# Substitutions in a minibinder against a DUF3088 protein

The target is a DUF3088 domain-containing protein from Verrucomicrobiota.

Target sequence: MNRDHLYIIKSGFQHEGHGPYYCPGCAEMVGLLEFYPELKEHVEIHWVDFARPRPELVELLGAENQSCPVLVLAAAPANLPSGLIIHSAHGRSFIEGTREIGLYLAHVRGTGRPFPP

Starting binder: GFDVSELRNARSEEEALAALQRLYDRVDKPYSGPLSEEERREPKAYDAEIYAVYQERLEELRAQ

Predicted complex (target, then binder):
Amino acid sequence: MNRDHLYIIKSGFQHEGHGPYYCPGCAEMVGLLEFYPELKEHVEIHWVDFARPRPELVELLGAENQSCPVLVLAAAPANLPSGLIIHSAHGRSFIEGTREIGLYLAHVRGTGRPFPP
Amino acid sequence: GFDVSELRNARSEEEALAALQRLYDRVDKPYSGPLSEEERREPKAYDAEIYAVYQERLEELRAQ
């Protein structure tokens, strides 16, 4: 794995007979990549279906770690700012959540930061 | 306590997958903001548990 892998839910999904929906957190990640297209040199996008199981994530991270968006890191990180939670499963490091991924990318790639809540 | 009997009794891999998907559909909710530690713990445990039952059933079906 030469790049971090960002898993994003495909838009337009149905749930319990209702839709179409999109994942707001995933949409925000797409927007970030649009604002900072140079991130694509370091981040590969993977589109997954909404319906679980999400086999790619189950294989990489285990069945308890299927949330999206998620950034699976190419290598175990070092020297990260305090307070940023890096999860580990199946020998892989990953970051869950839109805000957390945005904060990580801002730190390591110099993008703008997520606006404070 | 959730009822995994449909999954445990599936007669084919296709039936097992469909049963698993119905169990996930019962608990899937759109992300609506940060969750407490307690709120995060239970959904993750549920997800892992039903997937383990599914894998056990697949192994049974494949082993005869």

All structures and effects described here are computed, not measured in experiments.

## Around the target's Arg52, Pro53 and Glu64

The substitution Y24W, in the binder's helix 2, is predicted to bind worse than the starting design. The binder's Tyr24 lies against the target's Arg52 and Pro53 and hydrogen-bonds to its Gln66. With tryptophan, the binder cannot be placed reliably. The larger ring, which lacks a hydroxyl, may fit this spot poorly.

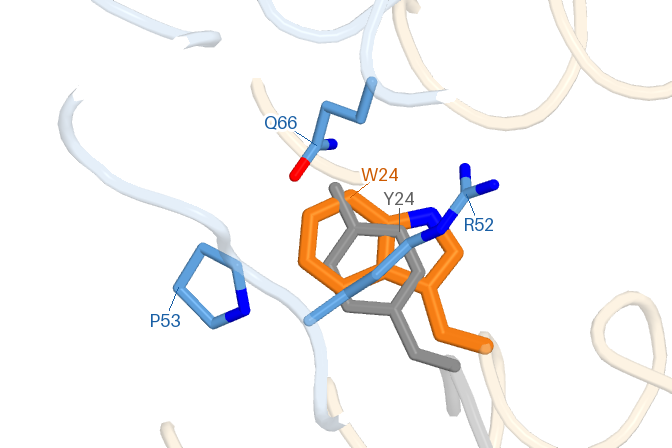
Y24W beside the target's Arg52, Pro53 and Gln66, with the old side chain gray, the new one orange and target residues blue. Throughout, dashed lines are the polar contacts of just the one model drawn; a bond that most other predictions lack is treated as absent in the text.

K44P, in helix 3, is disfavored by the calculation. The binder's Lys44 rests on the target's Glu64, hydrogen-bonds to Asn65 and forms a salt bridge with Glu96. The variant has no dependable pose. Proline cannot supply these polar interactions and tends to disrupt helices, so either effect could be responsible.

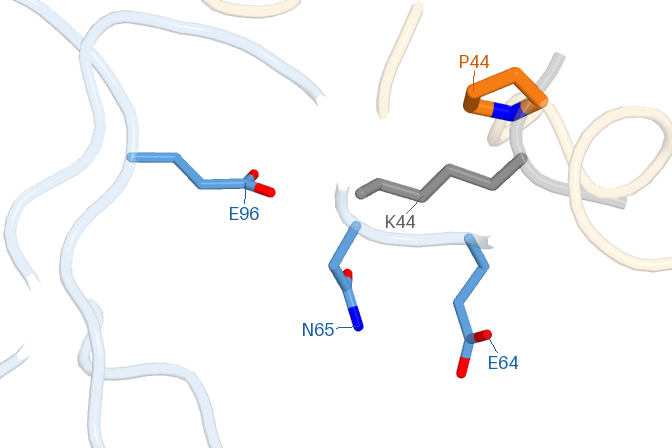
K44P beside the target's Glu64, Asn65 and Glu96.

A variant combining Y24D, A48M and Y51W comes out behind in the prediction. In the starting binder's helix 3, Ala48 touches the target's Glu64, while Tyr51 covers a nonpolar patch formed by the target's Pro53, Val58 and Ala63. The variant's placement is uncertain. Losing the Tyr24 ring and enlarging the other side chains could each contribute.

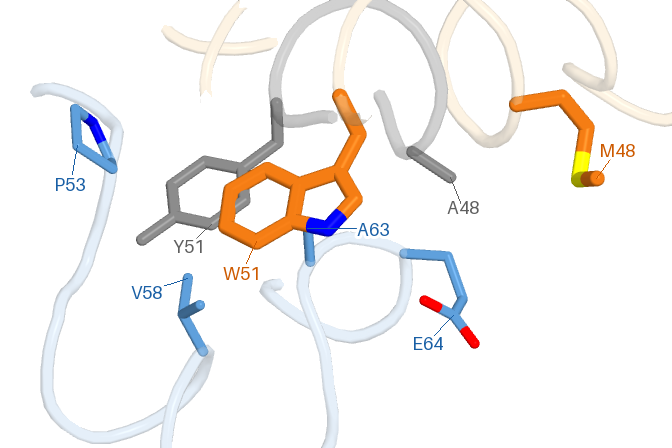
Y51W and A48M, laid onto the earlier design's pose, near the target's Pro53, Val58, Ala63 and Glu64.

L17I, in helix 2, scores about level with the starting design and is not kept. Leucine and isoleucine both sit against the target's Pro53, which suggests that this nonpolar contact tolerates a change in branching.

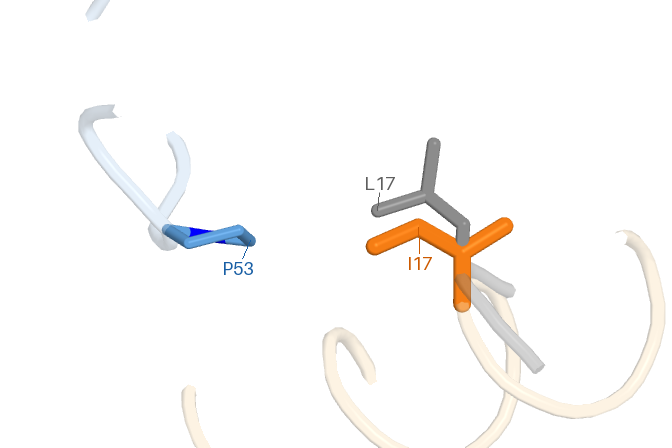
L17I beside the target's Pro53.

Together, Q21G and Y24F are predicted to impair binding. The binder's Gln21 only grazes the target's Arg52 and Pro53, but glycine may destabilize helix 2. Phenylalanine keeps the ring at position 24 without the hydroxyl that can bond to the target's Gln66. No reliable pose emerges, and the two explanations cannot be separated.

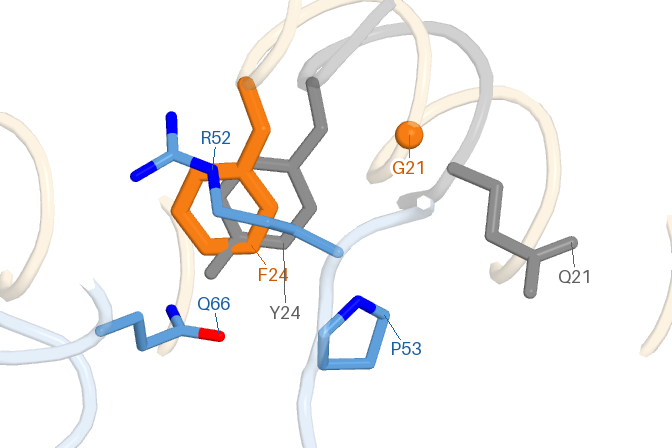
Y24F and Q21G near the target's Arg52, Pro53 and Gln66.

Q21M leaves predicted binding about unchanged, so the starting design remains the best design so far. Methionine brushes the target's Ala51 as well as Arg52 and Pro53, but like glutamine it makes no firm contact. Extra nonpolar surface seems to offer little when it stays at the edge of an interface.

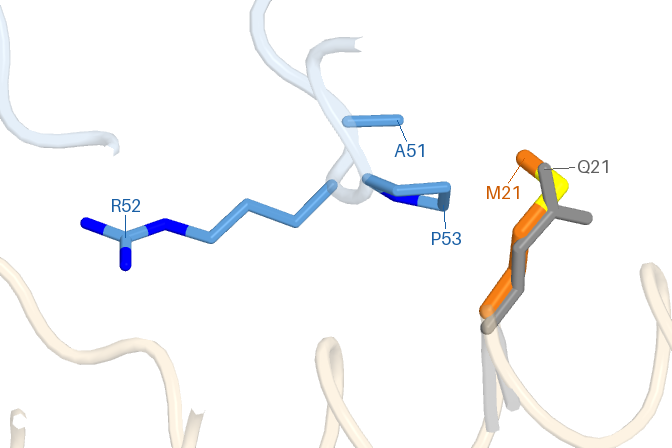
Q21M near the target's Ala51, Arg52 and Pro53.

The pair L20Y and K44E scores below the starting design. The binder's Leu20, in helix 2, rests on the target's Pro53, where tyrosine may be too bulky. Glutamate at position 44 would bring negative charge toward the target's Glu64 and Glu96. Both are inferences from the starting structure, since the variant cannot be positioned with confidence.

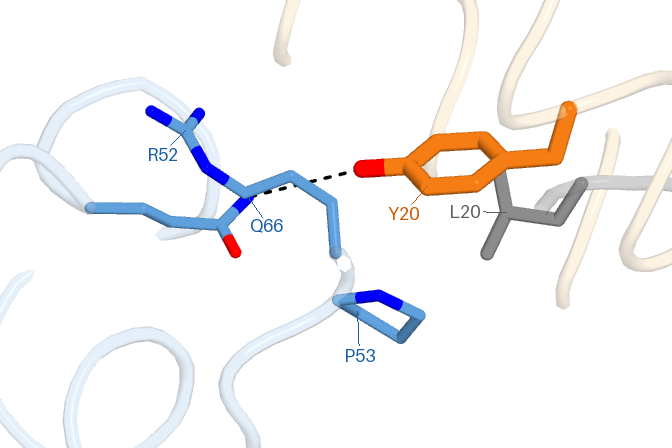
L20Y near the target's Arg52, Pro53 and Gln66.

K29R with K44Q is predicted to bind better, and this variant becomes the best design so far. In helix 2, Lys29 has no stable contact, whereas Arg29 lies against the target's Arg52. The flat ends of arginines can stack despite their like charges, which may help here. The binder's Gln44 keeps the contacts with the target's Glu64 and Asn65 but loses the salt bridge to Glu96. That bridge appears dispensable in this setting, although neither substitution can be credited alone.

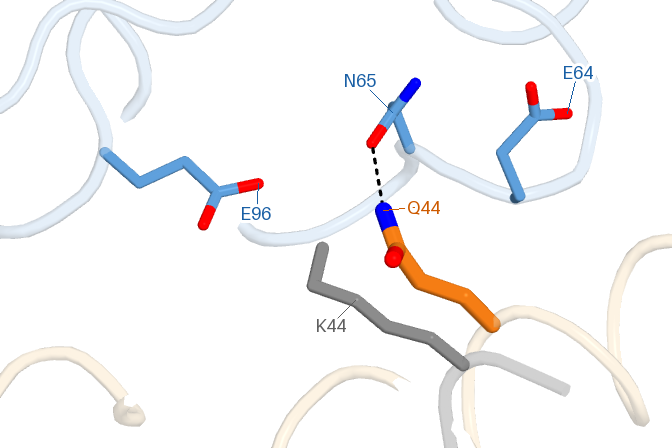
K44Q beside the target's Glu64, Asn65 and Glu96.

## The polar margins and positions away from the target

I50L, in helix 3, comes out ahead in the prediction and is carried forward. Neither isoleucine nor leucine touches the target consistently, so the contacts do not explain the gain. Leucine generally suits helices better, and an effect on the binder's own fold is one possibility.

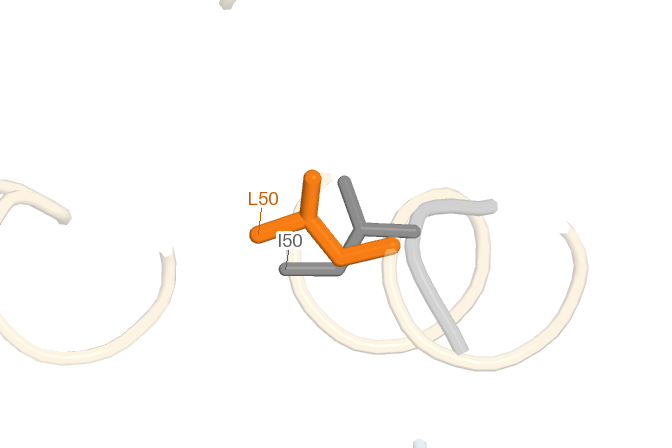
I50L, with no target residue close enough to be drawn.

The combination of D25H, E37V and A48K is predicted to bind far worse. In helix 2, Asp25 hydrogen-bonds to the target's His15 and sits near its like-charged Glu16; histidine lies against both and bonds to the Glu16 backbone. In helix 3, Val37 loses glutamate's light touch on the target's Ile85 and His87, while Lys48 rests on the target's Glu64, which Ala48 only grazes in the best design so far. The binder's Arg29 also leaves the target's Arg52. Several new contacts look reasonable, so they do not readily explain so large a loss.

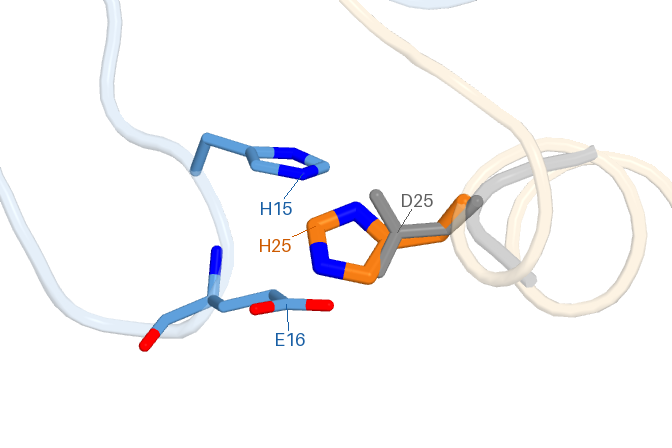
D25H beside the target's His15 and Glu16.

A variant with Q21N, R40K and Q44K is favored by the calculation, and all three are kept. The binder's Asn21 hydrogen-bonds to the backbone of the target's Arg52, which the longer glutamine only brushes. In helix 3, Lys40 keeps arginine's salt bridge to the target's Glu96 but gives up its contact with His87. Restoring Lys44 recovers that residue's bridge to Glu96 while preserving its contacts with Glu64 and Asn65.

Other binder residues shift too. Asp25 gains a backbone hydrogen bond with the target's His15, Asp28 pairs with the target's Arg52 as Arg29 loses contact with it, and Glu37 settles against the target's Ile85. Better charge pairing plausibly contributes, but no single substitution is isolated.

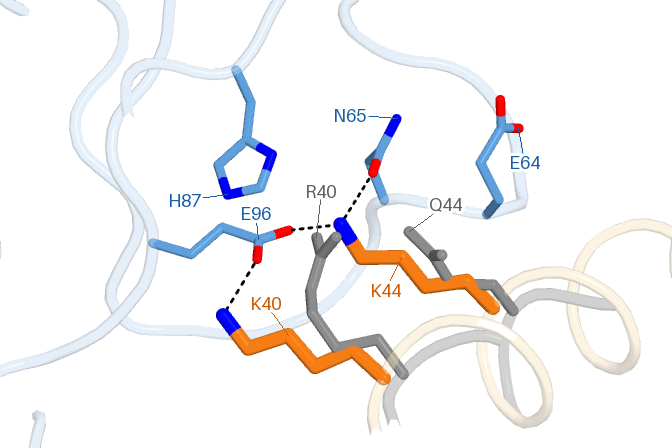
Q44K and R40K near the target's Glu64, Asn65, His87 and Glu96.

V53I, in the binder's helix 3, makes no appreciable difference to the prediction and is not retained. Neither side chain has a lasting contact with the target, consistent with the neutral result of this conservative change.

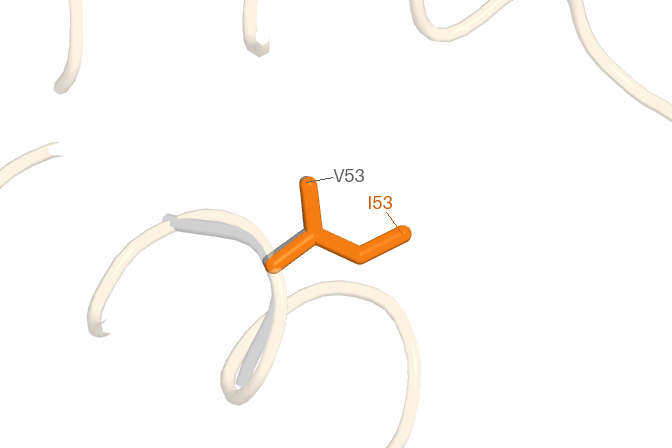
V53I in the binder, with no target residue near enough to be drawn.

## The Pro53 patch and the end of helix 2

L20F is strongly disfavored by the calculation. The binder's Leu20 fits against the target's Pro53, and with phenylalanine no trustworthy pose is found. This substitution is tested alone, and the earlier tyrosine variant agrees with it: the position probably lacks room for a rigid aromatic ring.

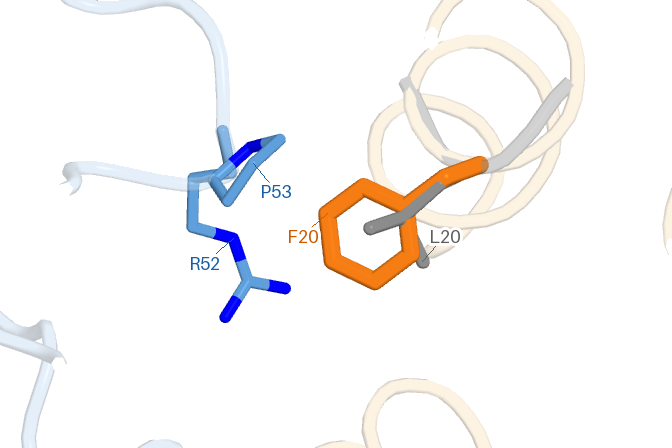
L20F, laid onto the earlier design's pose, near the target's Arg52 and Pro53.

P30K, in helix 2, scores far above the best design so far and takes its place. Neither residue contacts the target steadily, and the binder's Asp25 even loses its backbone hydrogen bond with the target's His15, so the contacts leave the gain unexplained. Replacing proline restores a backbone NH and may let the helix adopt a more suitable shape.

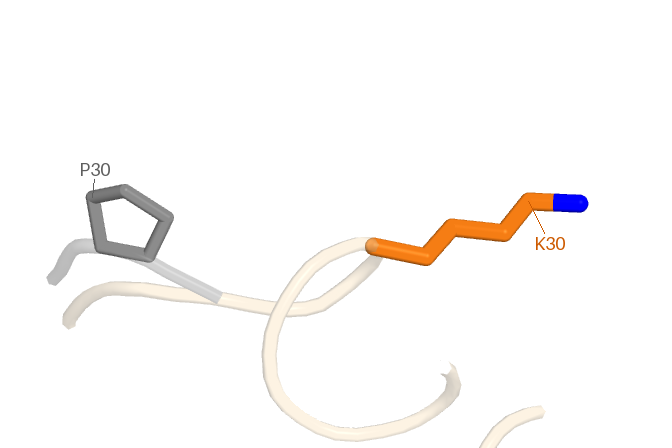
P30K, with the earlier binder laid onto the variant's pose and no target residue close enough to be drawn.

Together, Y24L, E37D and Y51K come out far behind in the prediction. The variant, which has no reliable placement, removes both tyrosines that lie on the target's Pro53. Leucine cannot reproduce the hydrogen bond to the target's Gln66, and lysine would bring charge to its nonpolar Val58 and Ala63. The binder's Glu37, though near the target's like-charged Glu96, rests on Ile85 and bonds to His87, which the shorter aspartate may not reach. Any of these changes could matter.

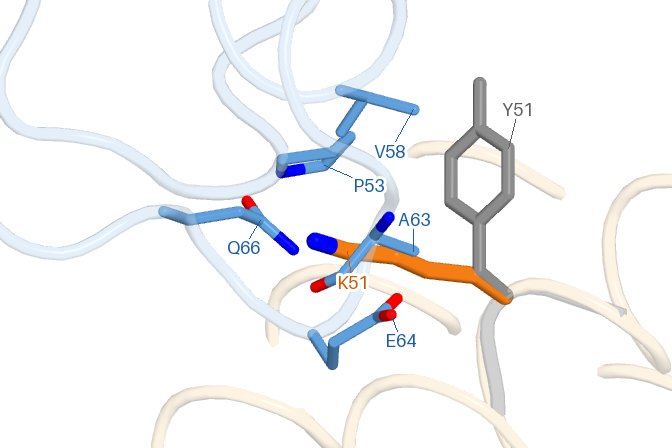
Y51K, laid onto the earlier design's pose, near the target's Pro53, Val58, Ala63, Glu64 and Gln66.

## The middle of helix 3

D47Q is predicted to impair binding. The binder's Asp47 forms a salt bridge with the target's Arg52, which glutamine reduces to a hydrogen bond. The binder's Asp25 also comes near the target's like-charged Glu16. The likely lesson is that Arg52 prefers a negative partner here to a merely polar one.

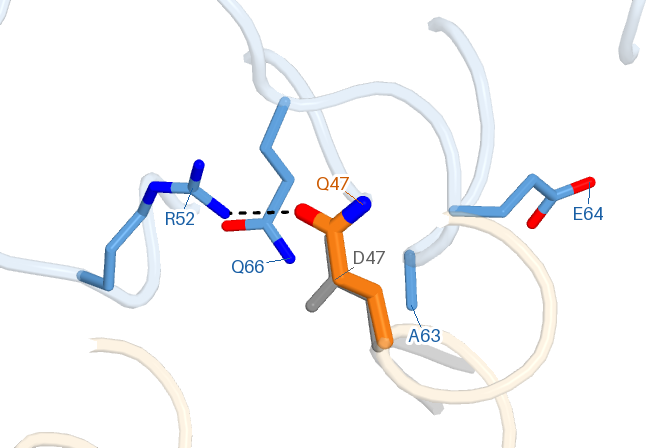
D47Q near the target's Arg52, Ala63, Glu64 and Gln66.

A variant carrying Y24I, D25T and K44N scores far below the best design so far. It replaces the binder's Tyr24 at the target's Arg52, Pro53 and Gln66, its Asp25 at the target's His15, and its Lys44 at the target's Glu64, Asn65 and Glu96. The new pose is too uncertain to interpret. Every variant lacking Tyr24 falls behind, making that loss a suspect, but the other substitutions may share the blame.

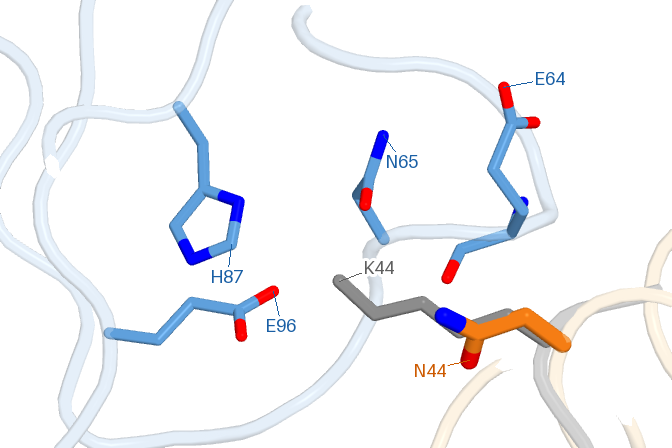
K44N, laid onto the earlier design's pose, near the target's Glu64, Asn65, His87 and Glu96.

A48L comes out about even in the prediction and is not kept. Alanine skims the target's Ala63 and Glu64, while leucine lies more fully against Glu64. There seems to be room for a larger side chain, but little reward for placing nonpolar surface on a charged residue.

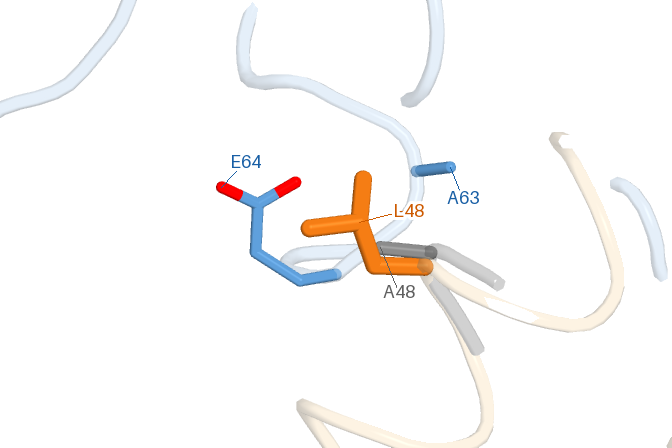
A48L beside the target's Ala63 and Glu64.

## The whole interface

The best design overall carries Q21N, K29R, P30K, R40K and I50L, with position 44 back at lysine. It is predicted to bind far better than the starting design, and its interface is modelled with confidence.

Final binder: GFDVSELRNARSEEEALAALNRLYDRVDRKYSGPLSEEEKREPKAYDAELYAVYQERLEELRAQ

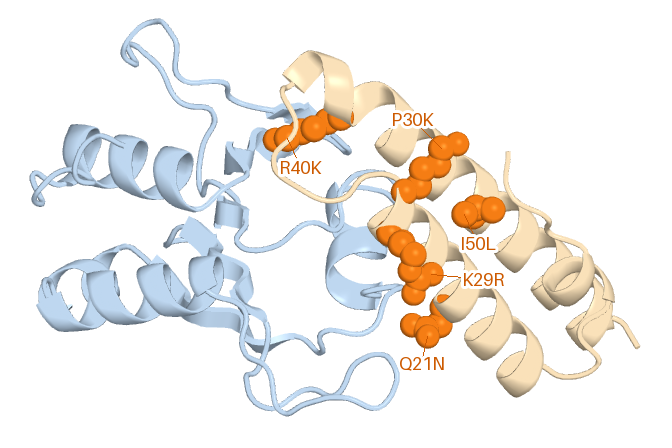
The final complex, with the target pale blue, the binder pale orange and side chains that differ from the start as orange spheres.

The predictions favor a binder that surrounds the target's Pro53 with aliphatic side chains at positions 17 and 20 and tyrosines at 24 and 51. Tyr24 also bonds to the target's Gln66, and Tyr51 extends over its Val58 and Ala63. Position 17 accepts leucine or isoleucine. The evidence for Leu20 and Tyr24 is the most direct, since Tyr51 is only ever replaced in combination.

Around this core, the calculations favor complementary charges. The binder's Asp28 and Asp47 meet the target's Arg52, its Lys40 and Lys44 meet Glu96, and its Arg29 ends up paired with Glu16. Position 44 appears to suit a long polar side chain, lysine or glutamine, that reaches the target's Glu64 and Asn65. At the margins, the binder's Asn21 bonds to the target's Arg52 backbone, Asp25 touches the target's His15, and Glu37 engages its Ile85 and His87. Away from the target, lysine is favored over proline at position 30, and leucine over isoleucine at 50.

The predictions argue against an aromatic ring at position 20, replacing Tyr24, proline at 44 and removing the negative charge at 47.